Interviewer: What chemical problem does this site pose?

Designer: It mixes two surfaces. Greasy side chains from a helix, a loop and several strands form a broad patch, with lysines, arginines and acids scattered around and within it. A binder has to cover the grease without stranding charges. The target is the Polynucleotide kinase PNKP phosphatase domain-containing protein from Methylophaga aminisulfidivorans, and the binder is a 64-residue minibinder that uses two helices. No structure or binding effect discussed here has been measured; all of them are computed.

Interviewer: Here are the two starting sequences.
Target: MTDKPLYIFDIDGTLANIEHRLHFIKSEKQDWESFNKECFYDQPYKDICFLAMSLMMSSDVYFFTGRMDKPEDEVRINTWKWLERNLNSYIDEERLVMRANSDYRPDDIVKEEMYKNMLQEDKDRLICVFDDRQRVVDMWRSIGVRCLQVKEGDY
Starting binder: MSKKDKQLLKQLEEKDEEYNELSKELKKDDDDDDDDIKEIKEQIKDFQNFLSKFKKQLKKQIKK

Backbone model:
């Protein structure tokens, strides 16, 4: 049985800067299709991406994201391609865990469920989670999982 | 401090040391006016500052 460490990274606000596409949903006429499809063009937060790349060399790295897996907007495939490009690595598709289509619950609820659905051996290997949203960070810490918050003061 | 916390701190320290060695290698080059080299040196410094923030955050959490 492996003792290989396991890490979880959030995507939006952690690995990926989504500011360039916020305008699609802040207008009165919200354009969710464009917002979702433009995720392929997110700029990386280089330092956290480098950390993820470094950890991938010796650890299992998973990506838990609140991005909705909406097939008609190609969110899953564009997110997966974005990860491979910006982490310069093949990413096993099972390592990308996304909010299910039509699941509108808050991010902390969705990510706690993702955690609960993990195999116990993976939970036992989980060293740390990286996330930027205070609500999600608080959830991880409340269930005894070490969480390092990527951005402070902007939430 | 838990076994998981020790392993995390060790990983952050090892990465920081790796970049210290890279910085030393870059200072040995006589081509130190290259704009590409200057950009790489800045990226190393930024990343080490980033790692320092995580190390501080982890240490605060451990003390609680």
């Amino acid at each position: 049985m492996t003792d290989k460490p396991l890490y979880i990274f959030d995507i939006d606000g952690t690995l990926a800067n989504i500011e360039h596409r916020l305008h699609f949903i802040k207008s009165e006429k919200q354009d969710w299709e464009s917002f979702n499809k433009e995720c392929f063009y997110d700029q990386p937060y280089k330092d956290i991406c480098f950390l993820a790349m470094s950890l991938m060399m010796s650890s299992d790295v998973y990506f838990f994201t609140g991005r909705m897996d909406k097939p008609e907007d190609e969110v899953r495939i564009n997110t997966w391609k974005w990860l491979e490009r910006n982490l310069n690595s093949y990413i096993d598709e099972e390592r990308l865990v996304m909010r299910a289509n039509s699941d509108y619950r808050p991010d902390d609820i969705v990510k706690e469920e993702m955690y609960k659905n993990m195999l116990q051996e993976d939970k036992d290997r989980l060293i740390c989670v990286f996330d930027d949203r205070q609500r999600v960070v608080d959830m991880w810490r409340s269930i005894g999982v070490r969480c390092l918050q990527v951005k402070e003061g902007d939430y | 401090m838990s076994k998981k916390d020790k392993q995390l701190l060790k990983q952050l320290e090892e990465k920081d040391e790796e970049y210290n060695e890279l910085s030393k290698e870059l200072k040995k080059d006589d081509d130190d006016d290259d704009d590409d080299i200057k950009e790489i040196k800045e990226q190393i410094k930024d990343f080490q500052n980033f790692l320092s923030k995580f190390k501080k955050q982890l240490k605060k959490q451990i003390k609680k």

Interviewer: The first variant changes binder helix 1 with D5->Y and helix 2 with D46->T and F50->P. What do the old residues do?

Designer: D5 forms a salt bridge with target R146. D46 only comes near target D47, while F50 packs against target D47, I48 and L51. The variant is predicted to bind far worse, so the starting design remains the incumbent. The model finds no reliable placement for it, so there are no new contacts to read. Proline tends to break helices, which probably hurts in the middle of helix 2, but three replacements came together and none can be blamed alone.

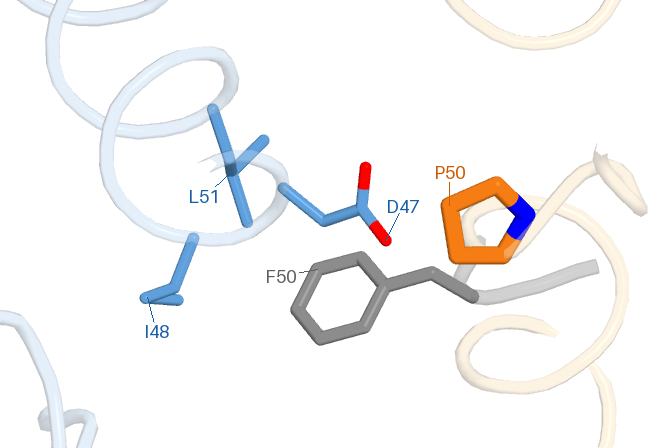
Close-up of F50->P laid onto the earlier design's pose, near target D47, I48 and L51, with the old side chain gray, the new one orange and the target's residues blue. These views use one predicted model apiece and draw its polar contacts as dashes; the description keeps to bonds found in a majority of the models.

Interviewer: Next come two helix 1 replacements, Q7->I and K15->L.

Designer: Q7 sits close to target P5 and I127 without really engaging them. K15 hydrogen-bonds to target S54 and lies against it. The predicted effect is positive, and both replacements are carried forward. I7 now packs against P5 and I127, and L15 keeps its contact with S54 but loses the hydrogen bond. Nearby, L8 and Q11 both reach target Y7. A likely reason is that greasy side chains suit this part of the patch better, though the pair isn't separated.

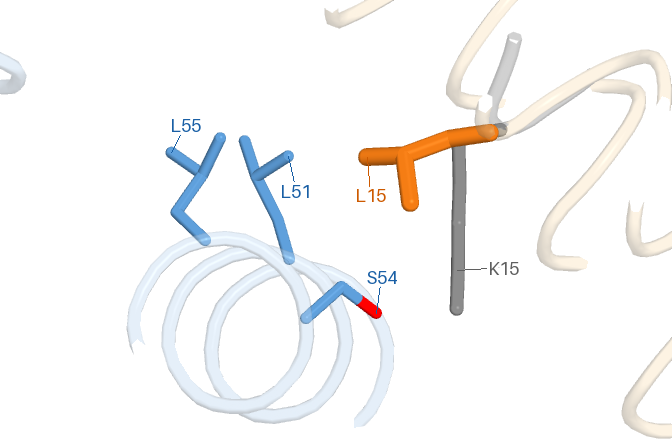
Close-up of K15->L beside target L51, S54 and L55.

Interviewer: On that new incumbent, Q57->T in helix 2 is tried alone.

Designer: Q57 packs on target L148 and Y155, and its side chain hydrogen-bonds to the backbone of target Q149. With threonine, predicted binding is unchanged, and the incumbent stays. T57 keeps only the contact with Y155. On paper that is a loss, and the contacts don't explain why it costs nothing.

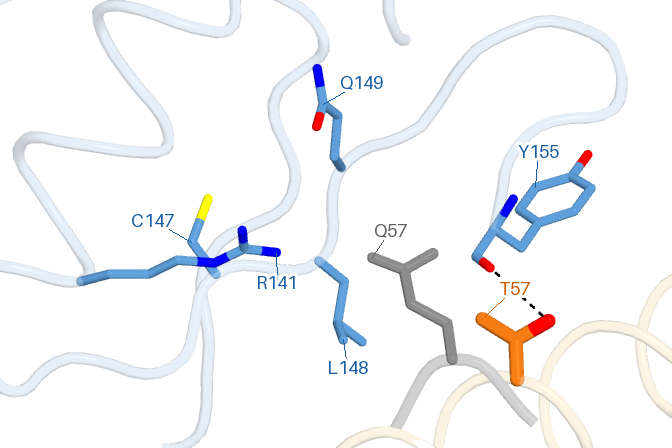
Close-up of Q57->T with target R141, C147, L148, Q149 and Y155.

Interviewer: Then D5->H in helix 1, with Q43->K and I62->L in helix 2.

Designer: D5 holds its salt bridge with target R146, Q43 packs on target F50, and I62 just grazes R146. This variant is computed to be unfavorable, and it is dropped. H5 still hydrogen-bonds to R146 and packs on it, K43 merely brushes F50, and L62 has no steady contact. Elsewhere Y19 gains packing on F50, but K4 loses a hydrogen bond to the backbone of target K123, and L8 comes away from I127 and C128. Histidine lacks aspartate's full negative charge, which may weaken the pairing with arginine, but the three replacements can't be told apart.

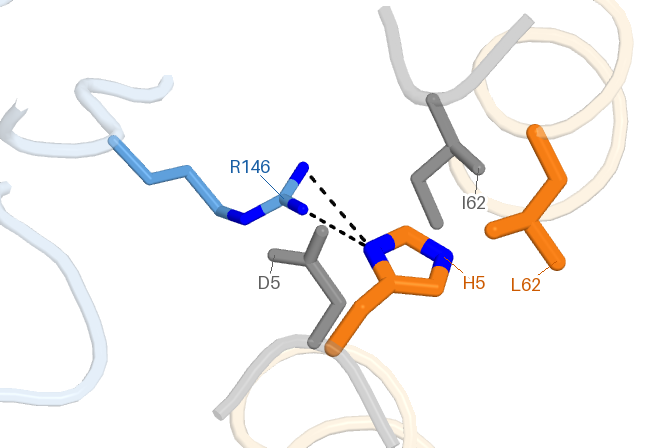
Close-up of D5->H and I62->L around target R146.

Interviewer: F54->L, in helix 2, is a single replacement.

Designer: F54 packs on target L51, F130 and L148. Leucine is predicted to bind better, and it joins the incumbent. Oddly, L54 touches less, keeping only L148. Binder F50 gains target V150, while L8 lets go of Y7. Perhaps the smaller side chain fits with less crowding, but the contact list alone would not have suggested a gain.

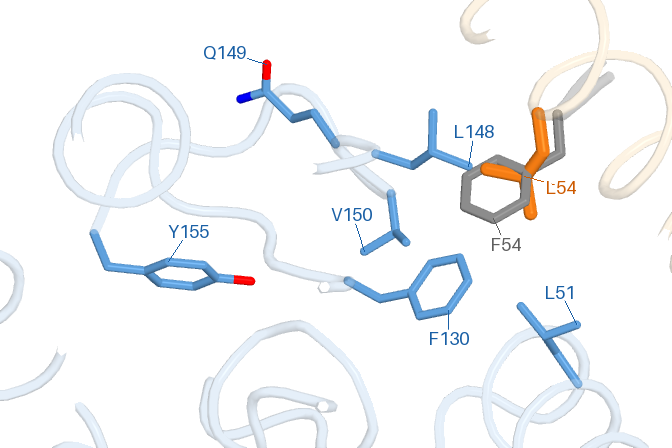
Close-up of F54->L with target L51, F130, L148, Q149, V150 and Y155.

Interviewer: The next variant pairs D5->V with F47->D.

Designer: D5 is the salt-bridge partner of target R146. F47, in helix 2, packs on target D47, F50 and L51. Predicted binding is greatly reduced, and the incumbent is kept. No dependable pose comes back, so the new side chains can't be assigned contacts. The likely trouble is charge: valine leaves R146 without its partner, and an aspartate at 47 would sit by greasy residues and the target's own D47. Which matters more is unknown.

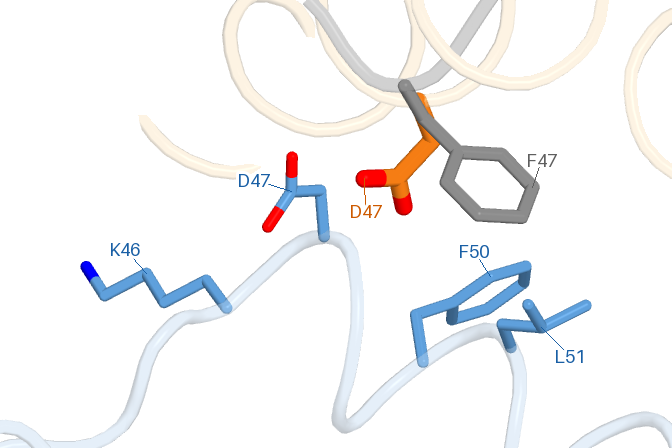
Close-up of F47->D near target K46, D47, F50 and L51.

Interviewer: Now L8->G in helix 1, with F50->L and L51->M in helix 2.

Designer: L8 packs on target I127 and C128, F50 on target D47, I48, L51 and V150, and binder L51 lightly meets target L51. The predicted effect is neutral, so none of the three is adopted. G8 only skims Y7 and I127, L50 keeps D47 and I48, and M51 is as marginal as before. K53 gains a salt bridge with target E152, L54 reaches F130 and L58 reaches L148. Against that, K4 loses its bond to the backbone of D124, and Q61 its hydrogen bond to R146. Gains and losses may simply offset each other.

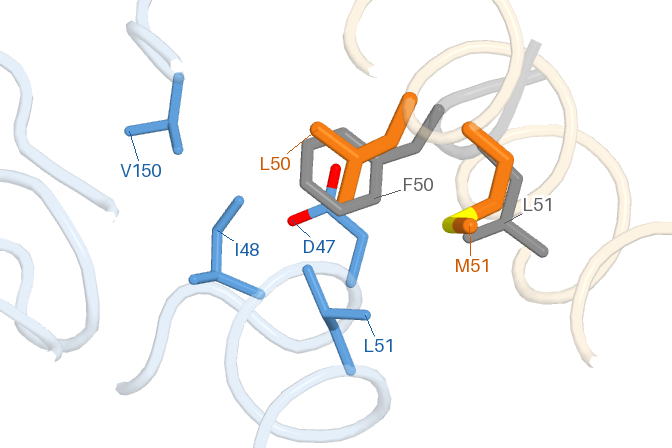
Close-up of F50->L and L51->M by target D47, I48, L51 and V150.

Interviewer: Q43->N, alone, shortens a helix 2 side chain.

Designer: Q43 hovers near target K46, D47 and F50. Predicted binding is about the same with asparagine, and Q43 remains. N43 stays near K46 only, and Q11 loses a hydrogen bond to target S59. Both side chains are polar and neutral, and neither makes firm contact, which fits the small effect.

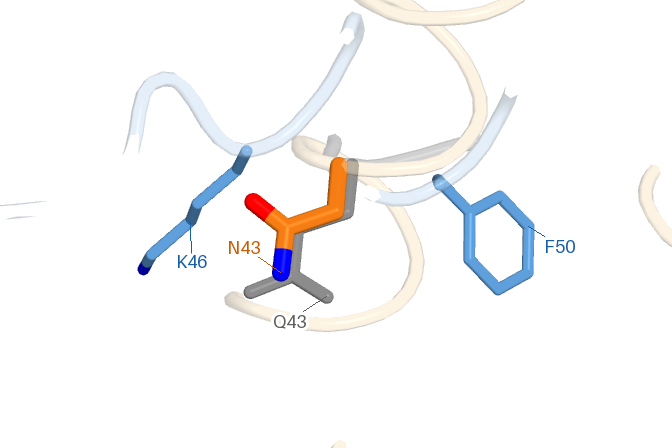
Close-up of Q43->N beside target K46 and F50.

Interviewer: The following variant combines Y19->Q in helix 1 with Q43->D and F50->L in helix 2.

Designer: Y19 lies near target S54, Q43 near K46, D47 and F50, and binder F50 packs on D47, I48, L51 and V150. The combination is computed to be favorable, and all three replacements enter the incumbent. Q19 now sits near target F50 and D43 near K46, while L50 keeps D47, I48 and L51 but gives up V150. Q11 picks up target L55 and loses its contacts with Y7 and its hydrogen bond to S58. An acid near K46 is a sensible charge match and may help, but the gain belongs to the set.

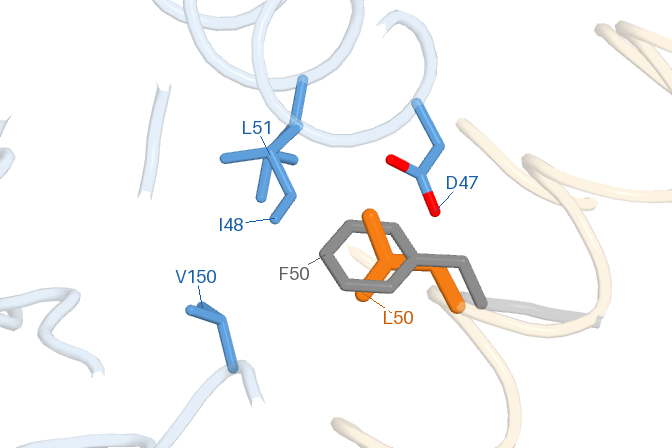
Close-up of F50->L with target D47, I48, L51 and V150.

Interviewer: Two aromatics come next: L12->W in helix 1 and Q57->F in helix 2.

Designer: L12 is only near target L51 and L148. Q57 now does more than before: it hydrogen-bonds to R141 and to the backbone of Q149, and packs on L148 and Q149. The variant is predicted to bind far worse and is set aside. W12 does pack on L51 and F130, and L8 and Q11 regain Y7, but F57 keeps only L148. Phenylalanine can't replace those hydrogen bonds, and two bulky rings may crowd the interface. The two effects aren't separated.

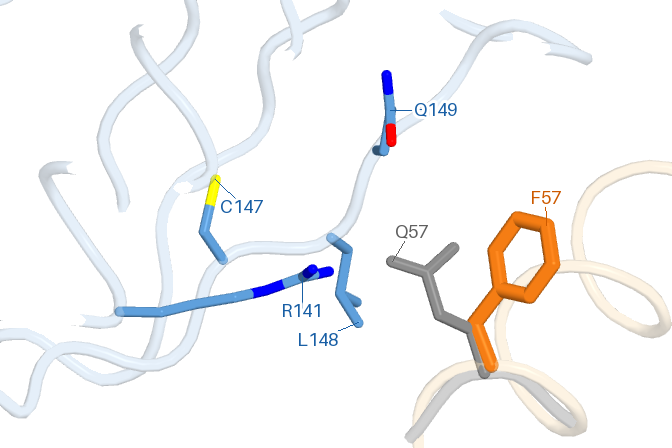
Close-up of Q57->F among target R141, C147, L148 and Q149.

Interviewer: What about Q11->A, on its own in helix 1?

Designer: Q11 packs on target L55. Trimming it to alanine leaves predicted binding unchanged, and the incumbent keeps glutamine. A11 sits only loosely near Y7 and L55, so that packing seems to contribute little.

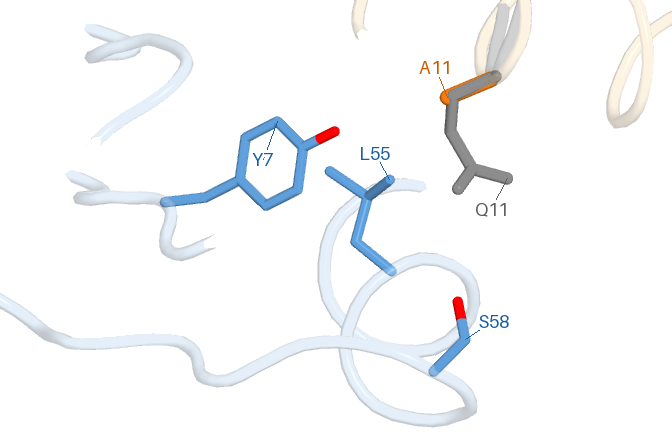
Close-up of Q11->A near target Y7, L55 and S58.

Interviewer: And Q48->I, also alone, in helix 2?

Designer: Q48 has no steady contact with the target. The computed effect is negligible, and the replacement isn't kept. I48 has no steady contact either, so there is little at the interface for it to alter.

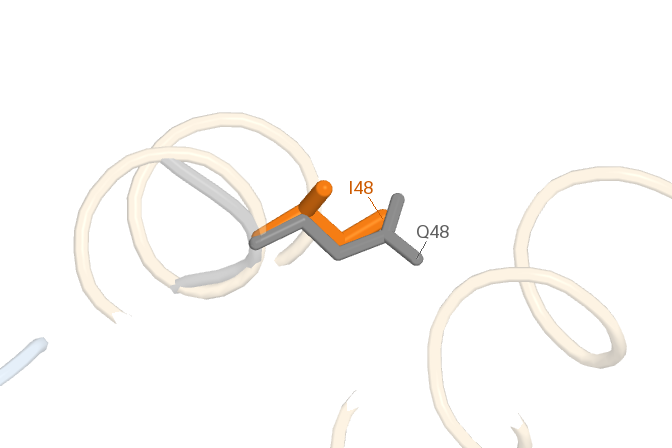
Close-up of Q48->I on the binder, with no target residue near enough to be drawn.

Interviewer: Now K4->I in helix 1, with L50->Q and L51->N in helix 2.

Designer: K4 is busy: its side chain hydrogen-bonds to the backbone of target K123, D124 and L126, and it packs on L126 and I127. L50 packs on D47, I48 and L51, and binder L51 makes slight contact with target L51. The predicted effect is strongly negative, and the incumbent stands. The model offers no trustworthy pose. Isoleucine can't make K4's hydrogen bonds, and the other two replacements put polar groups where leucines were; any of these could contribute.

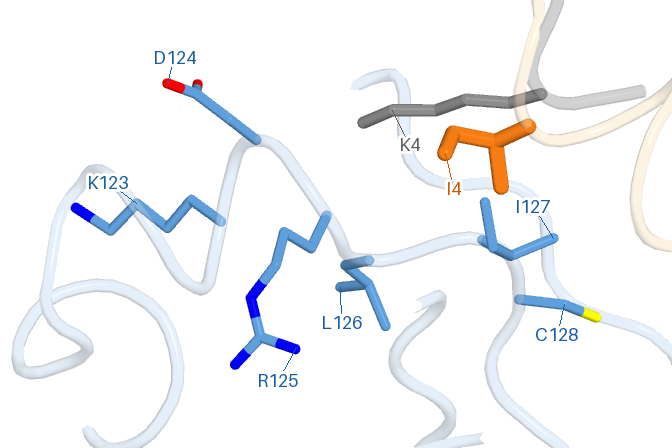
Close-up of K4->I laid onto the earlier design's pose, near target K123, D124, R125, L126, I127 and C128.

Interviewer: Next, L15->E in helix 1, with E39->Q and F47->Y in helix 2.

Designer: L15 packs on target S54, E39 forms a salt bridge with target K46, and F47 packs on target F50 and L51. Predicted binding holds level, and none of the three is taken up. E15 hydrogen-bonds to S54, Q39 is merely near K46, and Y47 packs on D47, F50 and L51. L8 loses I127 and L50 loses L51. Tyrosine keeps an aromatic ring at 47, which may be why that contact survives.

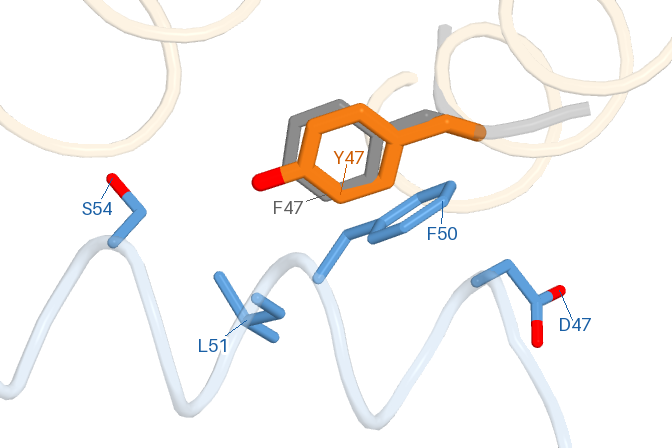
Close-up of F47->Y with target D47, F50, L51 and S54.

Interviewer: Then K4->F, L50->K and Q57->M together.

Designer: K4 bonds to the backbone of K123, D124 and L126 and packs on L126 and I127. L50 covers D47, I48 and L51, and Q57 holds R141, L148 and Q149. Predicted binding is much reduced, and the variant is rejected. The whole pose shifts. F4 packs on I127 and R146, K50 on target F50, and M57 on Y155. L8 trades I127 and C128 for Y7 and L55, and Q11 trades L55 for P5. Phenylalanine and methionine can't supply the lost side-chain hydrogen bonds, a plausible but unisolated cause.

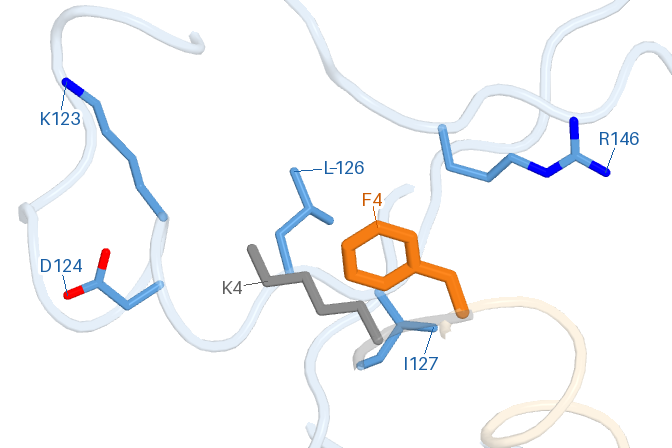
Close-up of K4->F near target K123, D124, L126, I127 and R146.

Interviewer: L8->N in helix 1 and L58->Y in helix 2?

Designer: L8 packs on target I127 and C128, and L58 on R146. This pair is computed to be highly unfavorable, so both leucines stay. Again no pose can be relied on. Asparagine is polar, a poor match for I127, though the tyrosine may share the blame.

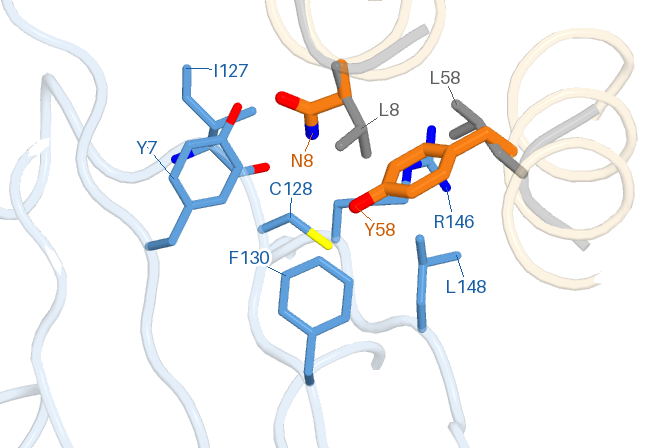
Close-up of L8->N and L58->Y laid onto the earlier design's pose, near target Y7, I127, C128, F130, R146 and L148.

Interviewer: And L8->D with L15->K and Q57->K?

Designer: L8 covers I127 and C128, L15 packs on S54, and Q57 bonds to R141 and the backbone of Q149 while packing on L148 and Q149. The variant is predicted to bind far worse, and the incumbent is unchanged. It has no reliable pose. A charge facing I127, and a lysine near R141, are both likely penalties, but they arrive together.

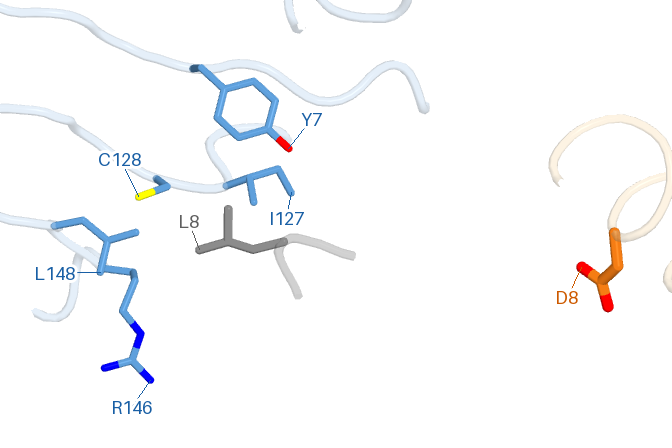
Close-up of L8->D laid onto the earlier design's pose, near target Y7, I127, C128, R146 and L148.

Interviewer: So which design finishes as the best?

Designer: The one carrying Q7->I, K15->L, Y19->Q, Q43->D, F50->L and F54->L. It is predicted to bind far better than the starting design.
Final binder: MSKKDKILLKQLEELDEEQNELSKELKKDDDDDDDDIKEIKEDIKDFQNLLSKLKKQLKKQIKK

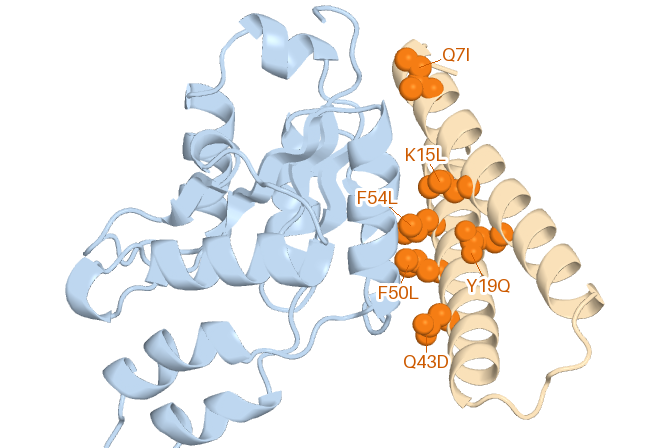
The whole final complex, with the target pale blue, the binder pale orange and the side chains that differ from the start shown as orange spheres.

Interviewer: What does this target want from a binder?

Designer: The predictions favor a greasy core with polar anchors at its edges. In helix 2, position 54 gives the clearest lesson, because leucine beats phenylalanine there on its own. Position 50 also accepts leucine, while proline, glutamine and lysine appear only in variants that fail badly. Position 47 seems to want an aromatic: tyrosine is tolerated, and aspartate sits in a failing pair.

In helix 1, position 8 should avoid polar or charged side chains, although glycine passes in one mixed variant, so leucine isn't proven essential. Isoleucine at 7 looks useful but was never tested apart from K15->L. Position 15 is forgiving.

For the anchors, keep K4 for the backbone around D124 and an acid at D5 for R146. Every variant that replaces either is predicted to be worse, though always alongside other changes. Q57 is subtler: threonine alone costs nothing, but phenylalanine, methionine and lysine all appear in poor combinations. Positions 11, 43 and 48 tolerate single replacements, so they are the safer places to vary.